# Changing a nanobody against a CENP-V/GFA domain protein

The target is a CENP-V/GFA domain-containing protein from Dikarya, possibly a single domain of it: MAQGGCMCGNVRYTIEGDPVMQALCHCVDCRKITGSTYSTNSIYPESGFKVTQGTTKTHSKTADGGNTITSHFCPDCGSTMWREGPSFPGLKIVKTGTLDDVNALANAKPGAELYAPTRVSWVAAVEGAEQKQGMS

The binder is a nanobody with this starting sequence: QVQLVESGGGLVQAGGSLRLSCAASGFTSRVKYVAWYRQAPGKEREWVAAIVSGDSYTKYADSVKGRFTISRDNAKNTVYLQMNSLKPEDTAVYYCYVLERGIYWGQGTQVTVSA

A model of the two together, with the target as the first chain:
């Protein structure tokens, strides 16, 4: 069982089970969400994901064609902890860095890099990871 | 190379049944998340059902609950969609969807339900 939450501790969650996928995402939205070069993601089945404390605030963005993705963040400190949407039904796209385990990131080597053509040129590709044009 | 091959589509009268299959090959590991989507003419592709191999978790869209069942045969790396009590509004191209190191789609199989 994994545990995580926001920077200030007001929102907490738990996760049972393993992720179905681990990936970096180089898209512009992920840069804005993280204030960084990419997001680091562990994608879990929703069946094992539970909010145990607090309530998130959400922001939804709708692309052309009607697909919506919703970010869940702490209303107090702003930490984005997971995203969800119809492109990933039954799943939570957890930001790996919000997990409590100090080894979570080290143990989450991504198998794929999404939107790889957008990768910032001074960031090296992860060895062995599939390099995707977009989501696939 | 990764391949998803759907089969089992066809023409059926309302109230009838069909069983769709999605055979997955070329993946480096056992596929953990499989879903079915469908797209009716003039509409956006919509999710129908999903199965997670690790915990036998299944989930269904409200429009198909109680009529459709997703299941898998791990020995054959194949996922099934049993569709019962079919209605004309179930008419669509049905797509297999796999999440493993990326998103993969099959080419689709046509299901047509006549009144």
């Amino acid at each position: 069982m994994a545990q995580g939450g926001c920077m200030c501790g007001n929102v907490r969650y738990t996760i049972e089970g393993d992720p179905v996928m681990q990936a970096l995402c180089h898209c512009v939205d992920c840069r804005k969400i993280t204030g960084s070069t990419y997001s680091t993601n562990s994608i879990y089945p929703e069946s094992g994901f539970k909010v145990t404390q607090g309530t998130t605030k959400t922001h939804s963005k709708t692309a052309d064609g009607g697909n919506t993705i919703t970010s869940h963040f702490c209303p107090d400190c702003g930490s984005t902890m997971w995203r969800e949407g119809p492109s990933f039904p039954g799943l939570k796209i957890v930001k790996t860095g919000t997990l409590d385990d100090v080894n979570a990131l080290a143990n989450a080597k991504p198998g794929a890099e999404l939107y790889a053509p957008t990768r910032v040129s001074w960031v090296a590709a992860v060895e062995g990871a599939e390099q995707k044009q977009g989501m696939s | 190379q990764v391949q998803l091959v759907e089969s089992g589509g066809g023409l059926v009268q309302a109230g009838g049944s069909l069983r769709l299959s999605c055979a997955a090959s070329g993946f480096t590991s056992r596929v953990k998340y499989v879903a079915w989507y469908r797209q009716a003419p003039g509409k956006e592709r919509e999710w129908v059902a999903a199965i997670v191999s690790g915990d036998s978790y299944t989930k269904y869209a409200d429009s198909v609950k109680g009529r459709f069942t997703i299941s898998r045969d791990n020995a054959k790396n194949t996922v099934y969609l049993q569709m019962n009590s079919l209605k004309p509004e179930d008419t669509a191209v049905y797509y297999c969807y796999v999440l493993e190191r990326g998103i993969y789609w099959g080419q689709g199989t046509q299901v047509t339900v006549s009144a």

The site on the target includes hydrophobic strand residues (Val20, Met21, Leu91), helical Glu46 and Ser47, a loop from Pro86 to Pro89, and the C-terminal stretch around Glu130. Numbering is sequential along each chain and follows no antibody scheme.

Each effect is judged from a modelled interface, so structures and outcomes alike are computed rather than measured. Every variant changes the binder and is compared with the working design, the best one so far.

## Tyr57Gly

Tyr57 in CDR2 hydrogen-bonds to the target's Glu46 and packs against both Glu46 and Ser47. What happens when it becomes glycine?

Binding is predicted to weaken sharply. Gly57 makes no lasting contact, and the binder's Tyr33 also loses its packing on target Val20. The tyrosine probably helps seat the nanobody against the helix.

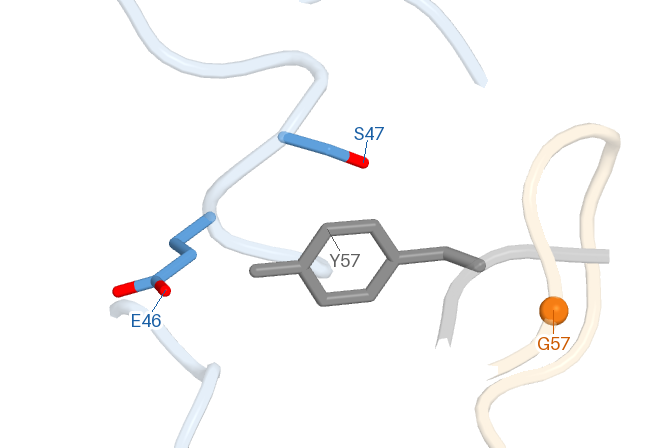
Tyr57Gly beside target Glu46 and Ser47, with the old side chain in gray, the new residue in orange and the target in blue. Only one of the repeated predictions is pictured each time, with dashes for its possible hydrogen bonds; the text follows the consensus of the predictions, so the two can differ.

## Tyr33Asp

Tyr33 in CDR1 lies against the target's Val20 and Leu91 and hydrogen-bonds to the backbone of Pro89. How does aspartate fare here?

The change is predicted to destabilize the complex severely. No reliable pose emerges, so there are no new contacts to read. A short, charged side chain is probably a poor partner for this hydrophobic patch.

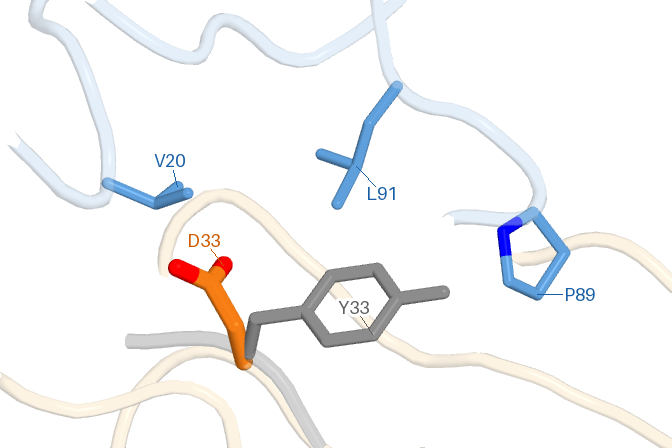
Tyr33Asp laid onto the earlier design's pose, with target Val20, Pro89 and Leu91.

## Tyr33Phe

Phenylalanine keeps the ring that meets target Val20 and Leu91, but lacks a hydroxyl to bond with the Pro89 backbone. What does that do?

It is predicted to strengthen binding greatly, and this variant becomes the working design. Phe33 packs against all three residues. In CDR3, Leu99 reaches target Ile43, while Arg101 and Ile103 form backbone hydrogen bonds with target Lys132 and Met135. Both results at position 33 suggest that the patch prefers a wholly nonpolar side chain.

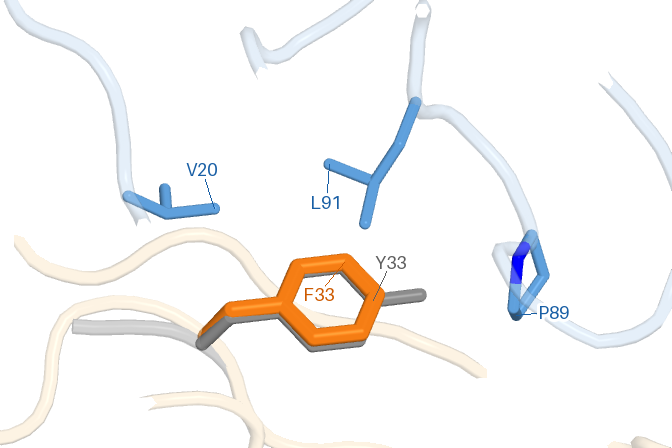
Tyr33Phe with target Val20, Pro89 and Leu91.

## Gly102Ala

Gly102 in CDR3 only grazes the target's Met21, Ala112, Lys132 and Met135. What does an added methyl group do?

Predicted binding is essentially unchanged, and the working design keeps glycine. Ala102 packs against target Glu130, and Ile103 gains contact with target Met21 and Phe88. However, Leu99 leaves target Ile43, and Arg101 loses its bonds to target Gly111 and Lys132. The gains and losses appear to cancel.

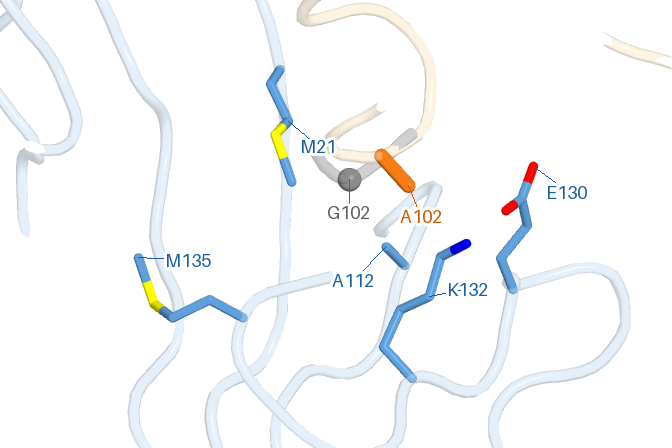
Gly102Ala with target Met21, Ala112, Glu130, Lys132 and Met135.

## Gly102Ala and Ile103Val

Next to the lightly engaged Gly102, Ile103 packs on the target's Met135 and shares a backbone hydrogen bond with it. What if alanine at 102 is paired with valine at 103?

Together they are predicted to destabilize the complex substantially. Ala102 again meets target Glu130, while Val103 contacts target Met21 and Ser136 instead of Met135. Since alanine alone is neutral, valine is the likely cause, at least in this pairing. Its shorter side chain may fill the space less well.

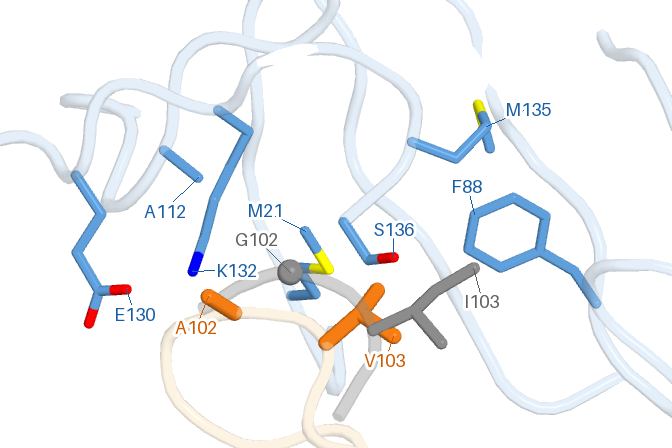
Gly102Ala and Ile103Val with target Met21, Phe88, Ala112, Glu130, Lys132, Met135 and Ser136.

## Ile103Ser

How does the binder respond when Ile103, its link to target Met135, becomes a small polar serine?

Binding is predicted to weaken greatly, and the nanobody has no dependable placement. Serine retains the backbone groups needed for hydrogen bonding, so the missing hydrophobic bulk is the likelier problem.

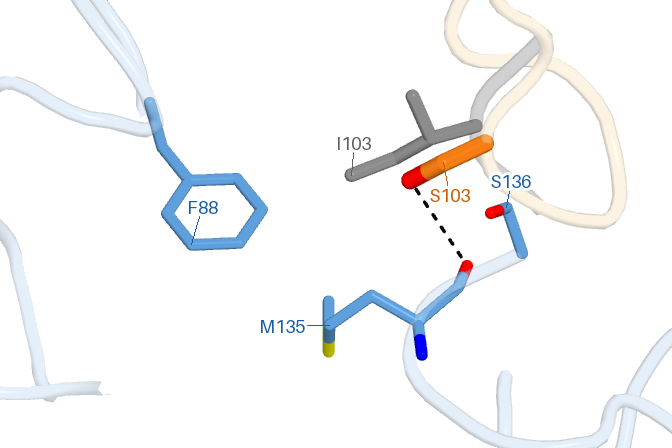
Ile103Ser with target Phe88, Met135 and Ser136.

## Tyr97Leu

Tyr97, at the base of CDR3, hydrogen-bonds to the backbone of the target's Ser87. Is leucine a suitable replacement?

This change is predicted to destabilize the complex considerably. Leu97 has no persistent target contact, and Leu99 and Arg101 lose contacts too. Leucine has neither tyrosine's reach nor its hydroxyl, which probably leaves CDR3 less well anchored.

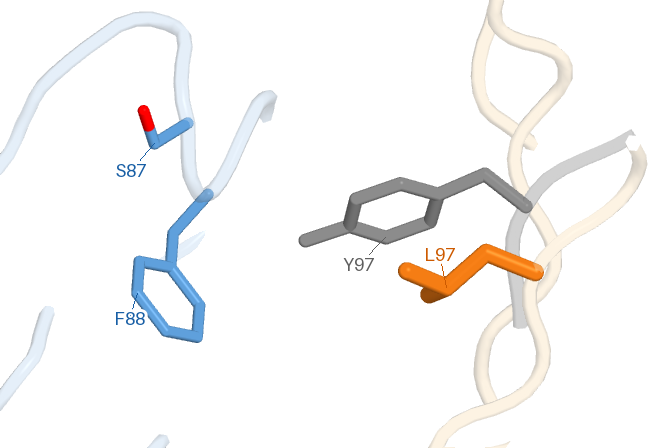
Tyr97Leu with target Ser87 and Phe88.

## Ile103Pro

Ile103 holds target Met135 through both packing and its backbone. What follows from a rigid proline in its place?

The variant is predicted to weaken binding. Pro103 touches target Met21, Leu114, Lys132 and Ser136, with a backbone bond to Lys132. Yet the Met135 link disappears, as do the bonds from the binder's Tyr37 and Tyr97 to target Pro86 and Ser87. Proline may reshape CDR3 so that new local contacts come at a cost elsewhere.

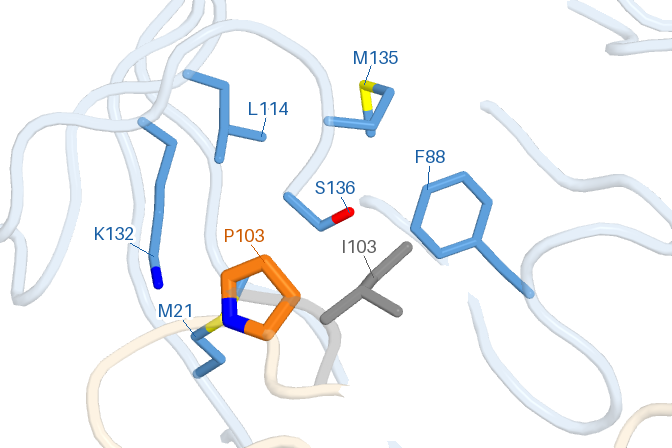
Ile103Pro with target Met21, Phe88, Leu114, Lys132, Met135 and Ser136.

## Gly102Arg

Gly102 brushes target Met21, Ala112, Lys132 and Met135, with acidic Glu130 nearby. What does arginine bring?

It is predicted to destabilize the complex strongly. Arg102 forms a salt bridge with target Glu130 but also sits near the positive Lys132. Phe33 loses target Val20, and Ile103 loses its backbone bond to target Met135. Given that alanine is tolerated, bulk or charge repulsion probably outweighs the salt bridge.

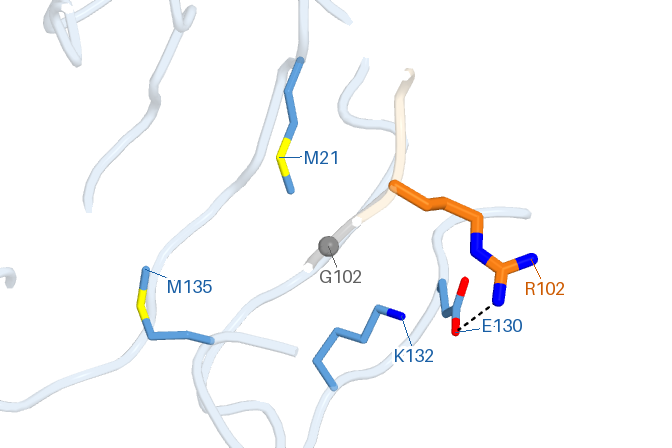
Gly102Arg with target Met21, Glu130, Lys132 and Met135.

## Ser29Gly and Leu99Ile

Ser29 in CDR1 has no regular target contact, while Leu99 in CDR3 packs against the target's Met21, Ile43 and Phe88. What do glycine at 29 and isoleucine at 99 do together?

The pair is predicted to strengthen binding, and both changes enter the working design. Gly29 stays off the target, and Ile99 packs on target Val20 and Met21. Ile103 also gains Met21, although Arg101 loses target Gly111 and Lys132, and the binder's Glu100 approaches the like-charged target Glu130. A better hydrophobic fit is plausible, but neither change is tested alone, so neither can take the credit.

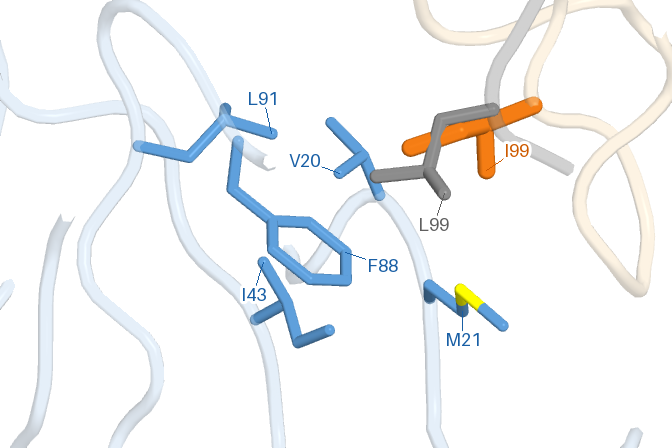
Leu99Ile with target Val20, Met21, Ile43, Phe88 and Leu91.

## Ser53Ile

Ser53 in CDR2 makes no sustained contact with the target. Does isoleucine make a difference?

It is predicted to stabilize the complex and joins the working design. Ile53 makes no sustained contact either, so the contacts do not explain the gain.

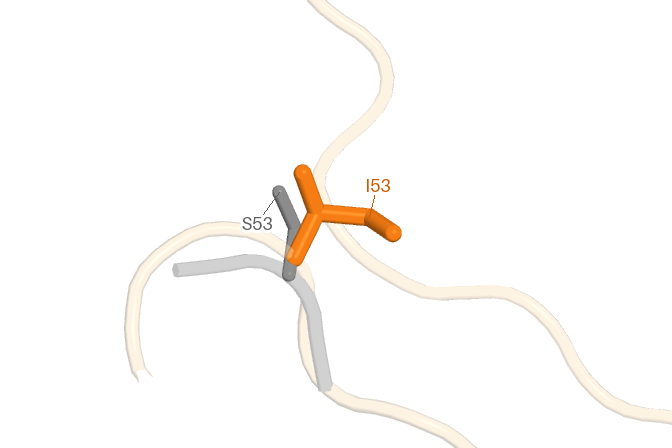
Ser53Ile, with no target residue close enough to be drawn.

## Tyr97Ile

In the updated working design, Tyr97 still bonds to the backbone of target Ser87. How does isoleucine compare?

Binding is predicted to weaken. Ile97 does not engage the target, and the binder's Tyr37 loses its packing on target Pro89. As with leucine, the missing hydrogen bond is a likely reason.

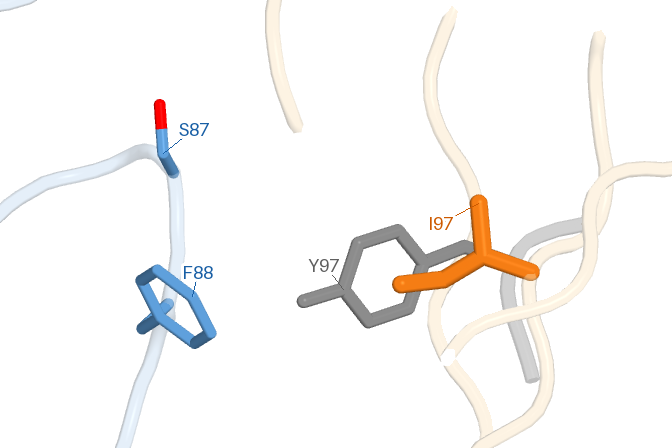
Tyr97Ile with target Ser87 and Phe88.

## Ala35Leu and Arg101Tyr

Ala35 in CDR1 just brushes the target's Pro89. Arg101 packs and forms a salt bridge with target Glu130, and bonds to the backbone of target Gly128. What happens with leucine at 35 and tyrosine at 101?

The combination is predicted to destabilize the complex severely, leaving no trustworthy pose. Leucine could crowd Pro89, and tyrosine cannot form the salt bridge. Either change, or both, could be responsible.

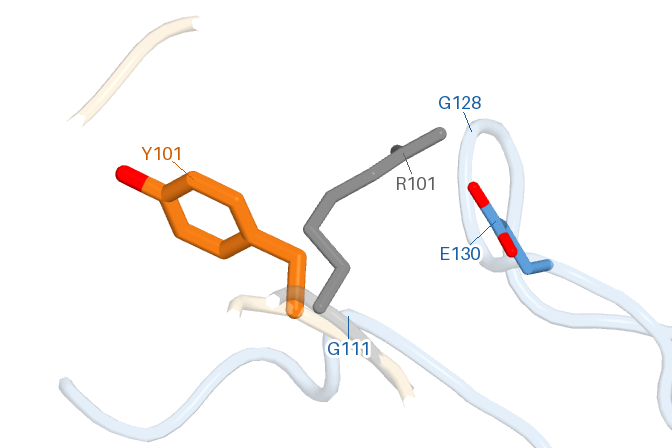
Arg101Tyr with target Gly111, Gly128 and Glu130.

## Tyr97Val

What does the smaller valine do in place of Tyr97, the partner of the target's Ser87 backbone?

It is predicted to weaken binding. Val97 forms no steady contact, and Tyr37 again comes off target Pro89. All three aliphatic replacements lose the Ser87 bond, suggesting that hydrophobicity alone cannot serve here.

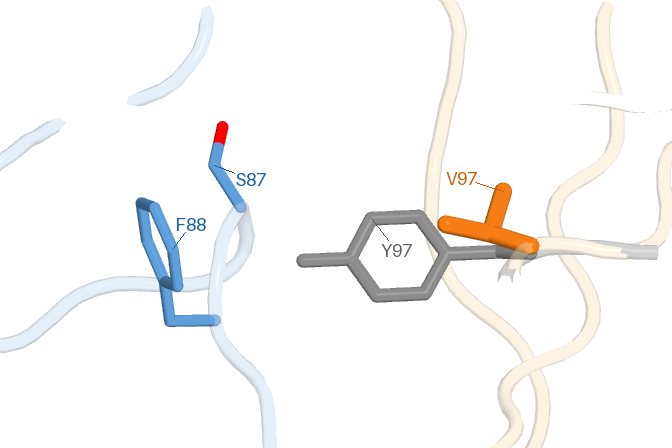
Tyr97Val with target Ser87 and Phe88.

## Lys32Trp

Lys32 in CDR1 packs against the target's Val20. How does tryptophan fare beside that nonpolar residue?

The change is predicted to weaken binding sharply. Trp32 hardly reaches Val20, and the binder's Lys59 loses its packing on target Glu46, though Arg30 gains a salt bridge with target Asp18. The broad ring probably cannot lie where lysine's flexible chain does.

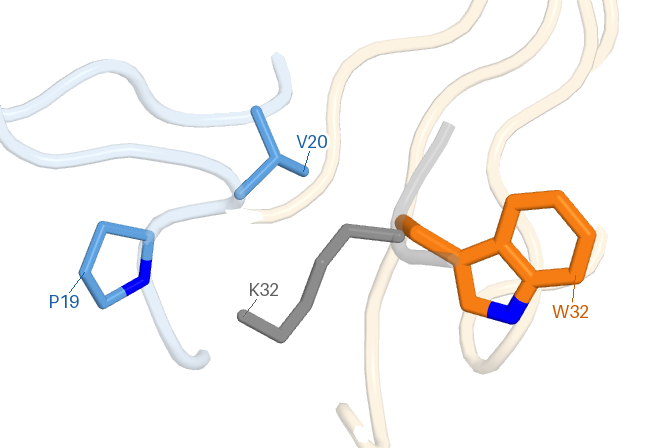
Lys32Trp with target Pro19 and Val20.

## What this target wants from a binder

The best design carries Ser29Gly, Tyr33Phe, Ser53Ile and Leu99Ile. It is predicted to bind far more strongly than the starting design, with a confidently modelled interface.

Its sequence is: QVQLVESGGGLVQAGGSLRLSCAASGFTGRVKFVAWYRQAPGKEREWVAAIVIGDSYTKYADSVKGRFTISRDNAKNTVYLQMNSLKPEDTAVYYCYVIERGIYWGQGTQVTVSA

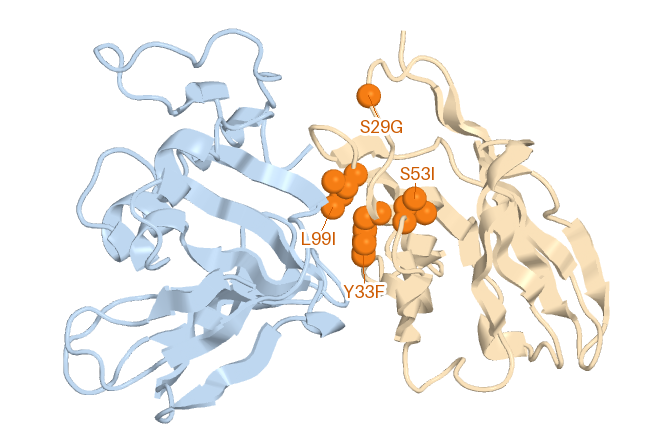
The whole final complex, with the target in pale blue, the binder in pale orange and side chains that differ from the start as orange spheres.

The predictions favor a hydrophobic center. Binder Phe33 covers target Val20, Pro89 and Leu91, with slender Lys32 also on Val20. Ile103 packs against target Met21, Phe88, Met135 and Ser136. Ile99 meets target Val20 and Met21, though its benefit is seen only alongside Gly29.

Around that center, they favor tyrosines that can hydrogen-bond: Tyr57 to target Glu46, and Tyr97 to the target's Ser87 backbone. The final model also has salt bridges from Lys59 to target Glu46 and from Arg101 to target Glu130, although neither binder residue is changed on its own. Ile53 is favored for reasons the contacts do not reveal.

The predictions argue against aspartate at 33, tryptophan at 32, glycine at 57, aliphatic residues at 97, smaller or proline replacements at 103, and Leu35 paired with Tyr101. Position 102 is best kept small, since even a new salt bridge there comes with weaker predicted binding.